Interviewer: The target is a winged helix-turn-helix domain-containing protein from Eubacteriales.

Target sequence: MVFDPGQRILIGTEGECSLSKRESALLESLLRHPGQTFTREVLLSRVWGPDAPVEDGNLDNYVYFVRRRLRQVGSALEVCTVRGVGYRLERGHV

Starting nanobody, numbered sequentially along the chain: QVQLVETGGGLVQTGGSLRLSCKASGRTFSLVARGWFRQAPGKERDFVAKILIRSGSTTYADSVKGRFTISRDNASNMVYLLMNNLKPEDTAVYYCAASDVDYSGGDPGTGIWYWGQGTQVTVSS

Predicted starting complex, target first:
């Protein structure tokens, strides 16, 4: 998988797609520290800014969108839910 | 799974040259980048060089630019690091690395890497 956050382009084995600004910001936040679990609060702050009031449902919607983009391009990476904590980017299971 | 095996480490005098080699085996079809990192005693593992498998585009740490050259042979799943004009501060364990993720927005060494076992390079004064 190739990710260019400047152009907001994602390329995988099955094709490529464009990302929205927030989809790109969410994916970039997870990729800076692969395998690290990010809390919902940290991800909300990084994607929507530290002072913006944002409901948790907005984060879940963008996690769904990023999961779709990863599947669309055939990426081996998955955004995994860590129940009660947040999200993590990792290699998918066999 | 991806397995990486380094060869070519050793002892060399200041100003000398050394060539490291690394073979990738296993499920290599998803790999997009190959690289080299190094870890000196008491220090963190540092990025040295990266090459994109498809384009051949290269990126180097500032400390090695002009002295080190990364290259690849896609047919044999080999990557090489030619190290010229070696200095004592180049002394480290050198790790071959491979990634199925290329991410251009962070530090050059950012990614999800498979690692080799490492090979010792010692540069004597």
């Amino acid at each position: 998988m190739v990710f260019d956050p400047g152009q907001r382009i994602l390329i995988g084995t099955e094709g490529e797609c464009s990302l929205s600004k927030r989809e790109s910001a969410l994916l970039e936040s997870l990729l800076r520290h692969p395998g690290q679990t990010f809390t919902r609060e940290v991800l909300l702050s990084r994607v929507w800014g530290p002072d913006a009031p944002v409901e948790d449902g907005n984060l879940d919607n963008y996690v769904y969108f990023v999961r779709r983009r990863l599947r669309q391009v055939g990426s081996a990476l998955e955004v995994c839910t860590v129940r009660g904590v947040g999200y993590r980017l990792e290699r998918g299971h066999v | 799974q991806v397995q990486l095996v380094e060869t070519g480490g050793g002892l060399v005098q200041t100003g000398g040259s050394l060539r490291l080699s690394c073979k990738a085996s296993g499920r290599t079809f998803s790999l997009v980048a190959r690289g080299w990192f190094r870890q000196a005693p008491g220090k963190e593992r540092d990025f040295v060089a990266k090459i994109l498998i498809r384009s051949g585009s290269t990126t180097y740490a500032d400390s090695v630019k002009g002295r080190f050259t990364i290259s690849r042979d896609n047919a044999s799943n080999m990557v090489y690091l030619l190290m010229n004009n070696l200095k004592p501060e180049d002394t480290a364990v050198y790790y071959c690395a491979a990634s199925d993720v290329d991410y251009s927005g962070g530090d050059p060494g950012t990614g999800i890497w498979y690692w080799g076992q490492g090979t010792q390079v010692t540069v004597s004064s």

Designer: Every structure here, and every gain, loss or tie, is a computational estimate rather than a measurement.

Interviewer: The binder's D102, in CDR3, forms backbone hydrogen bonds with target M1 and F3 and rests against V2. Would D102→M make predicted binding worse or better?

Designer: Worse. The mutant has no reliable pose. Backbone bonds need no particular side chain, so aspartate may help by shaping the loop.

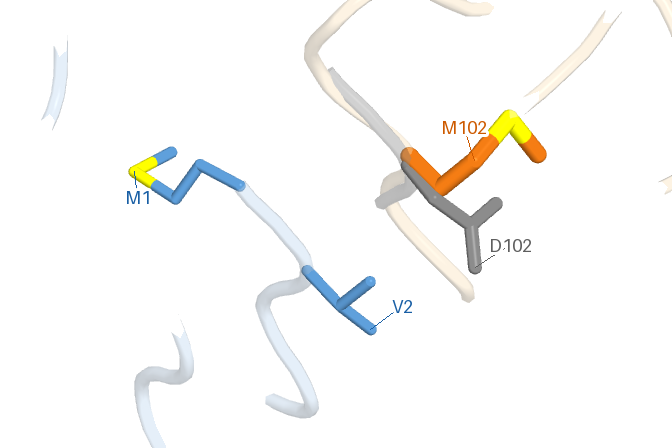
D102→M beside target M1 and V2, with the old side chain gray, the new one orange and target residues blue. Each close-up shows one of several predicted models, with close polar atoms joined by dashes; the text goes by what most predictions agree on, which may be fewer bonds.

Interviewer: Binder D100 has a backbone bond to target M1 and a salt bridge to R91. Does D100→S reduce predicted affinity?

Designer: Yes, sharply. No convincing pose emerges, perhaps because serine cannot offer R91 a negative charge.

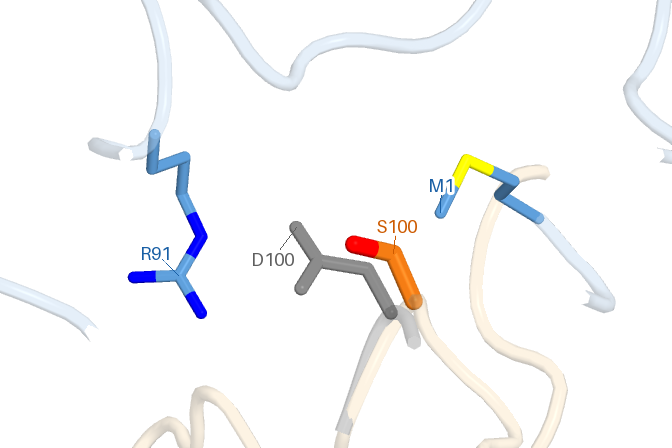
D100→S with target M1 and R91.

Interviewer: In CDR1, R27 only grazes target V94. Would R27→K be a stronger or weaker candidate?

Designer: Neither; it is predicted to be equivalent. Lysine makes no lasting contact, and arginine probably had little to lose. The starting design remains the running best.

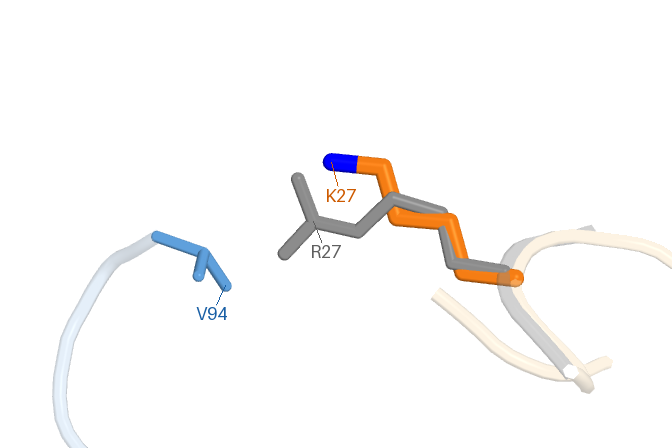
R27→K near target V94.

Interviewer: Binder S104 makes a backbone bond with target F3. Hypothetically, would S104→R worsen or improve binding?

Designer: It improves predicted binding greatly and becomes the running best. Arginine keeps that bond and lies against target V2 and D4, where its length and positive charge plausibly suit the acidic neighbor. Binder V101, T110 and I112 also pick up contacts, while V32 leaves target V2 and Y103 leaves target R32.

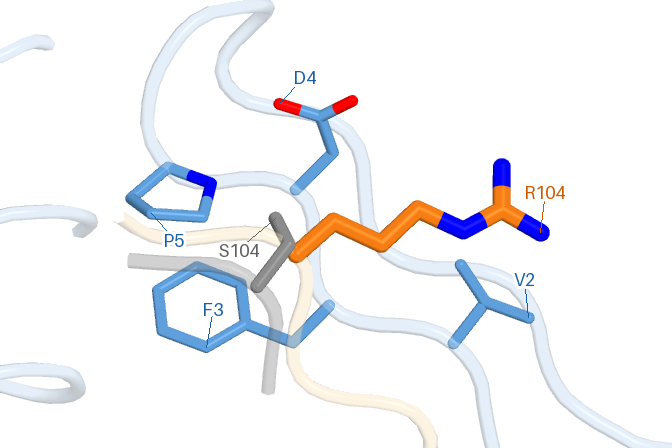
S104→R with target V2, F3, D4 and P5.

Interviewer: Back to D100, which holds target M1 and R91. Does D100→E lower the computed affinity?

Designer: Yes, it lowers it. Glutamate keeps the salt bridge and packs against R91, but loses the backbone bond to M1. Nearby contacts rearrange, with binder I112 leaving target P34 and L77. The extra carbon probably shifts the loop.

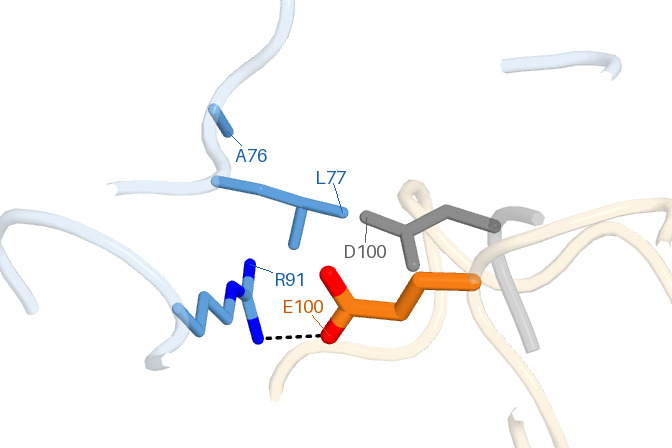
D100→E with target A76, L77 and R91.

Interviewer: Binder G111 brushes target L31 and P34. Is G111→K a stronger or weaker prospect?

Designer: Much weaker, by prediction, with no trustworthy pose. Lysine may not fit there, or the loop may need glycine's flexibility.

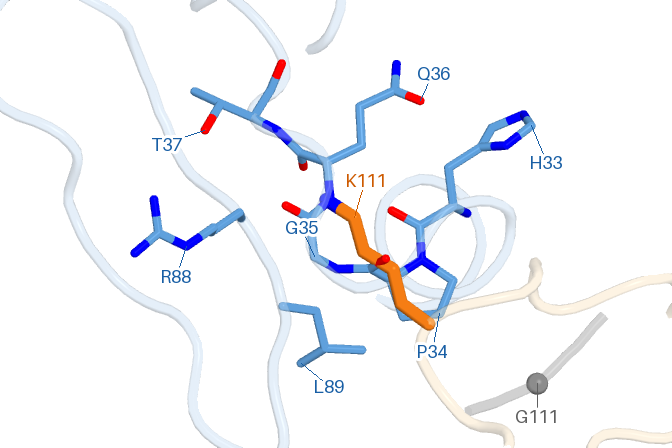
G111→K overlaid on the running best's pose, near target H33, P34 and G35.

Interviewer: Binder R104 lies against target V2 and D4 and bonds to F3's backbone. Would R104→I make modelled binding worse or better?

Designer: Far worse. Isoleucine keeps all those contacts, and although binder T110 leaves target L31, Y103 gains target R32. Contacts hardly explain the drop; losing the positive charge near D4 might.

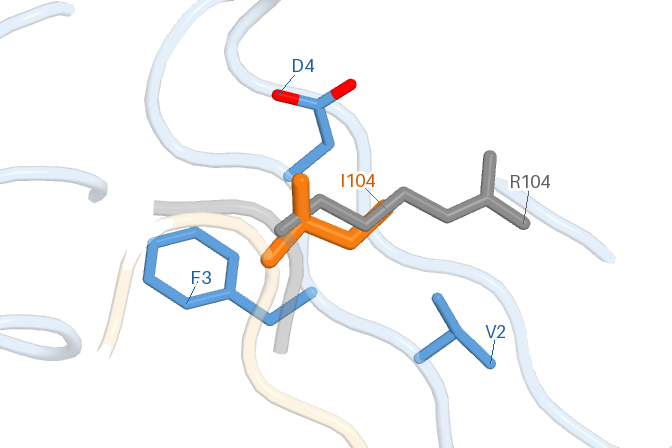
R104→I with target V2, F3 and D4.

Interviewer: Does D100→N, at the residue linking target M1 and R91, reduce expected affinity?

Designer: Yes, it reduces it. Asparagine keeps the M1 bond but has no salt bridge, and binder I112 loses its backbone bond to R91. Taken with serine and glutamate, this suggests that aspartate's charge and length both matter.

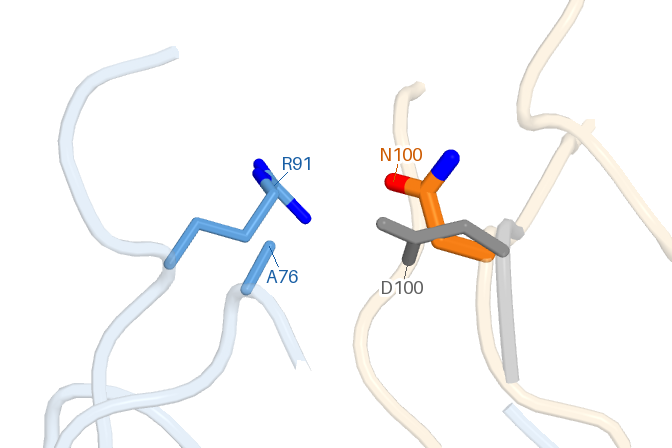
D100→N with target A76 and R91.

Interviewer: Binder Y103 nestles against target F3, P5, E28 and L31, and hydrogen-bonds to E28. Would Y103→W be stronger or weaker?

Designer: Far weaker in the prediction, and its placement is uncertain. Tryptophan is bulkier and lacks the hydroxyl, so it may neither fit nor bond to E28 as tyrosine does.

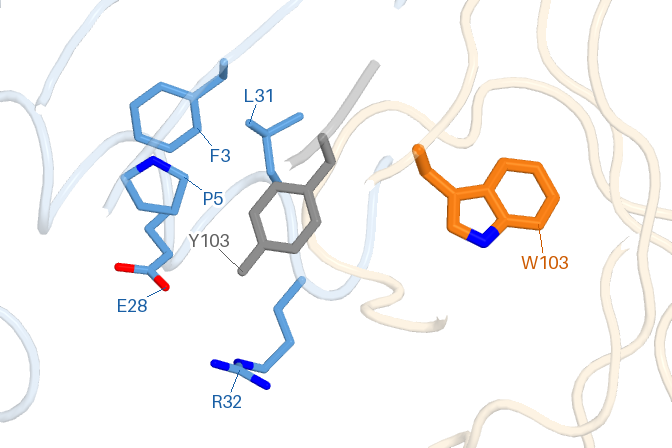
Y103→W among target F3, P5, E28, L31 and R32.

Interviewer: Binder V101 sits against target M1. Hypothetically, is V101→Y worse or better for binding?

Designer: It is predicted to be much worse. No dependable pose forms. A large ring may crowd a spot between the backbone bonds of D100 and D102.

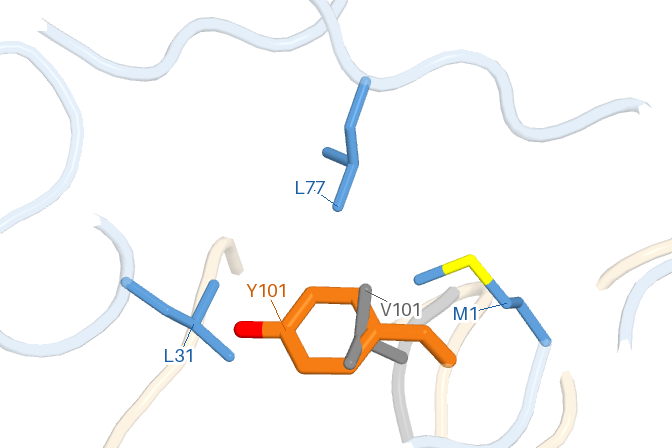
V101→Y with target M1, L31 and L77.

Interviewer: Does R104→P, at the position touching target V2, F3 and D4, cut predicted affinity?

Designer: Yes, steeply. Proline touches only target P5, and binder T110 loses target L31. Proline has no backbone NH to donate, which probably costs the F3 bond, and the charge is gone too.

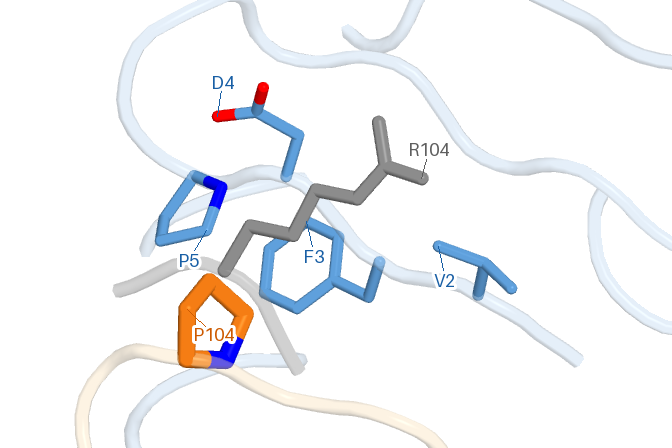
R104→P with target V2, F3, D4 and P5.

Interviewer: Return to Y103, packed between target F3, P5, E28 and L31. Is Y103→N a stronger or weaker candidate?

Designer: Computed to be far weaker, with no settled pose. Asparagine can hydrogen-bond, but is probably too short and polar to replace the ring's packing.

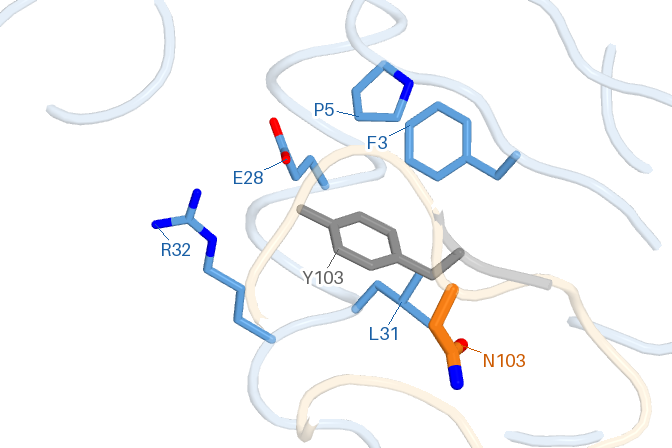
Y103→N overlaid on the running best's pose, with target F3, P5, E28, L31 and R32.

Interviewer: Binder I112 touches target L31, P34, L77, E90 and R91, and its backbone bonds to R91. Would I112→K worsen or improve predicted binding?

Designer: It worsens it greatly, leaving the pose unresolved. A positive charge likely sits poorly on a largely hydrophobic patch beside an arginine.

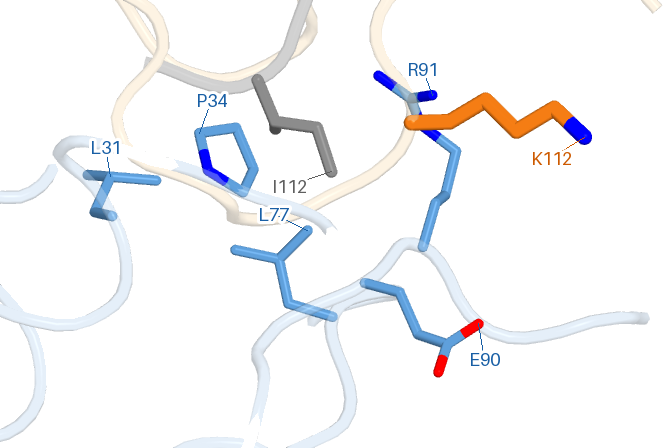
I112→K overlaid on the running best's pose, with target L31, P34, L77, E90 and R91.

Interviewer: Y103 bonds to target E28 while touching F3, P5 and L31. Does Y103→K reduce modelled affinity?

Designer: Yes, heavily, and no credible pose appears. Lysine could in principle pair with E28, but the three substitutions together suggest this site prefers tyrosine's particular shape and hydroxyl.

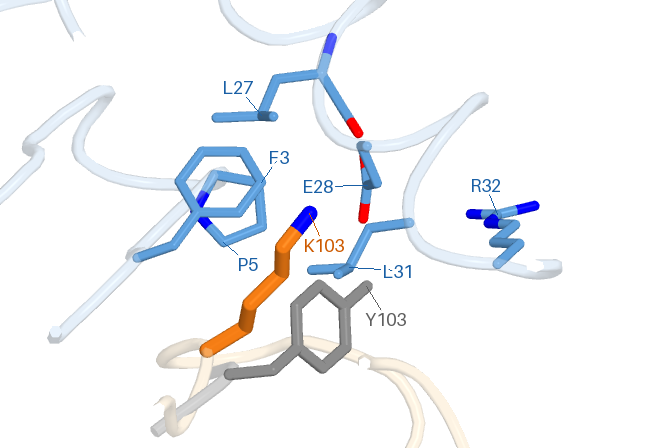
Y103→K overlaid on the running best's pose, with target F3, P5, E28 and L31.

Interviewer: D102 pairs with the backbone of target M1 and F3 and touches V2. Would D102→Y be stronger or weaker?

Designer: Much weaker, the prediction says. Tyrosine keeps those contacts, and binder R104 even gains a salt bridge to target D4. However, V101, R104 and T110 lose their packing on target M1, V2 and L31, respectively. As with methionine, a larger, uncharged residue may disturb the loop.

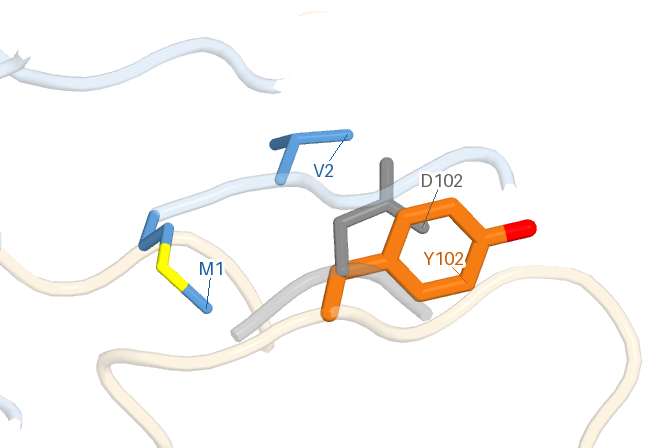
D102→Y beside target M1 and V2.

Interviewer: And R104→F, where arginine contacts target V2, F3 and D4: worse or better in the model?

Designer: Far worse, with no clear pose. Arginine beats serine, isoleucine, proline and phenylalanine, which points to its charge and reach rather than bulk alone.

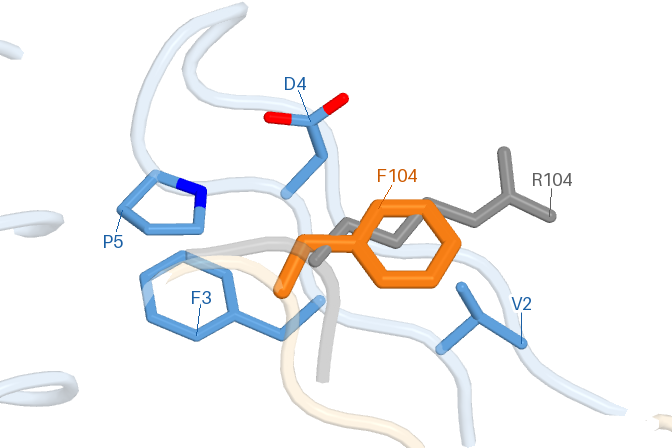
R104→F with target V2, F3, D4 and P5.

Interviewer: Binder W113 just skims target R91. Does W113→M lower predicted affinity?

Designer: No, it raises it, and this mutant becomes the running best, carrying R104 along. Methionine settles against target P34 and L77, probably because a flexible hydrophobic chain fits where the rigid ring does not. Binder R27 and S30 gain hydrogen bonds to target R91, and V101 reaches target L31. In exchange, Y103 leaves target L31, T110 leaves R32 and I112 leaves P34.

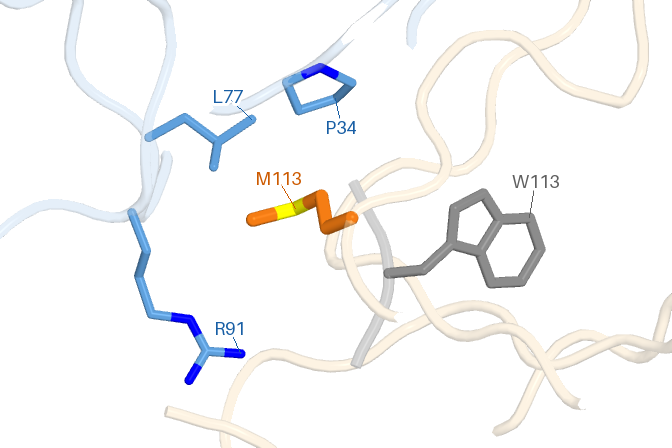
W113→M with target P34, L77 and R91.

Interviewer: S30, in CDR1, now hydrogen-bonds to target R91. Would S30→T be a stronger or weaker candidate?

Designer: Neither; the predictions are about level, so serine stays. Threonine keeps the bond and adds packing against target A76, apparently to little effect.

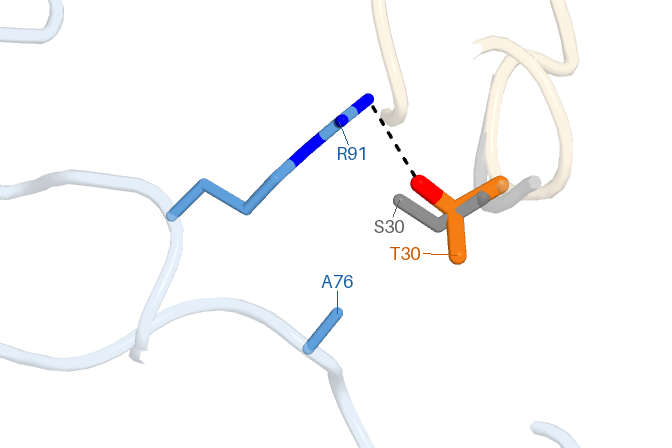
S30→T with target A76 and R91.

Interviewer: Would S30→N, at that same partner of target R91, make expected binding worse or better?

Designer: Neither. Asparagine loses the bond and only lightly contacts target A76 and R91, while binder Q1 and R27 sit close to R91, the latter with a like charge. The S30 bond seems dispensable, and the edit is not kept.

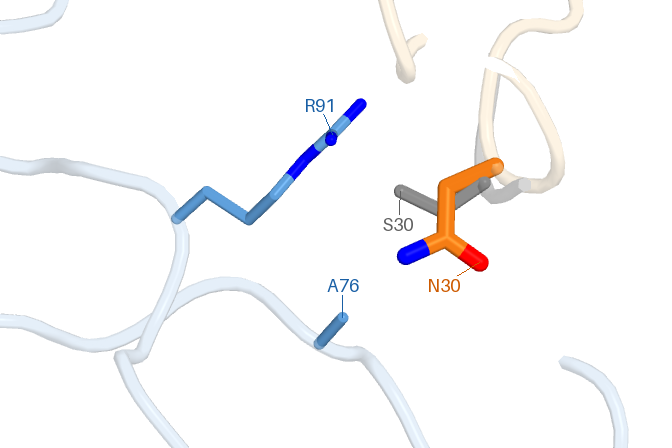
S30→N with target A76 and R91.

Interviewer: Which design comes out best overall?

Designer: The one carrying S104→R and W113→M. It is predicted to bind far better than the start, with a confidently modelled interface.

Its sequence: QVQLVETGGGLVQTGGSLRLSCKASGRTFSLVARGWFRQAPGKERDFVAKILIRSGSTTYADSVKGRFTISRDNASNMVYLLMNNLKPEDTAVYYCAASDVDYRGGDPGTGIMYWGQGTQVTVSS

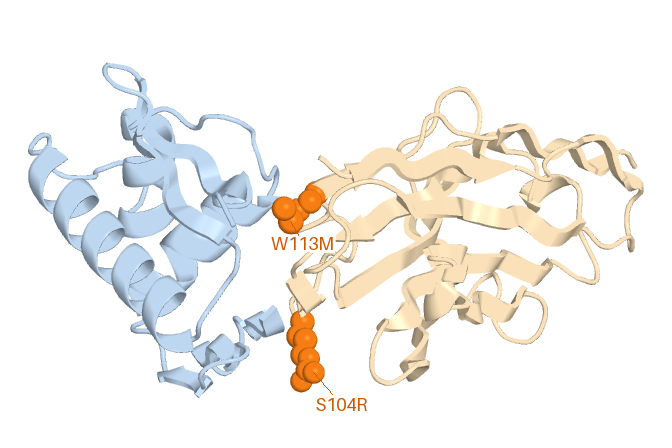
The final complex, with the target pale blue, the binder pale orange and side chains that differ from the start as orange spheres.

Interviewer: What does this target want from a binder?

Designer: The predictions favor a CDR3 that runs along the target's N-terminal strand, with binder positions 100, 102 and 104 making backbone bonds to M1 and F3. Side chains still matter there. They favor aspartate at 100 for the salt bridge to target R91, compact valine at 101, aspartate at 102, and arginine at 104 beside target V2 and D4. Tyrosine at 103 packs against target F3 and P5 and bonds to E28.

Further along, they favor glycine at 111, whose backbone bonds to target L31 in the final design, and methionine at 113 against target P34 and L77. Isoleucine is preferred to lysine at 112, although its contacts fade in the final model. Binder Y114 also holds target R91, but no edit tests it. CDR1 positions 27 and 30 tolerate the modest changes tried.

The predictions argue against large rings at 101 and 102, replacing Y103, hydrophobic residues or proline at 104, lysine at 111 or 112, and even conservative changes to D100.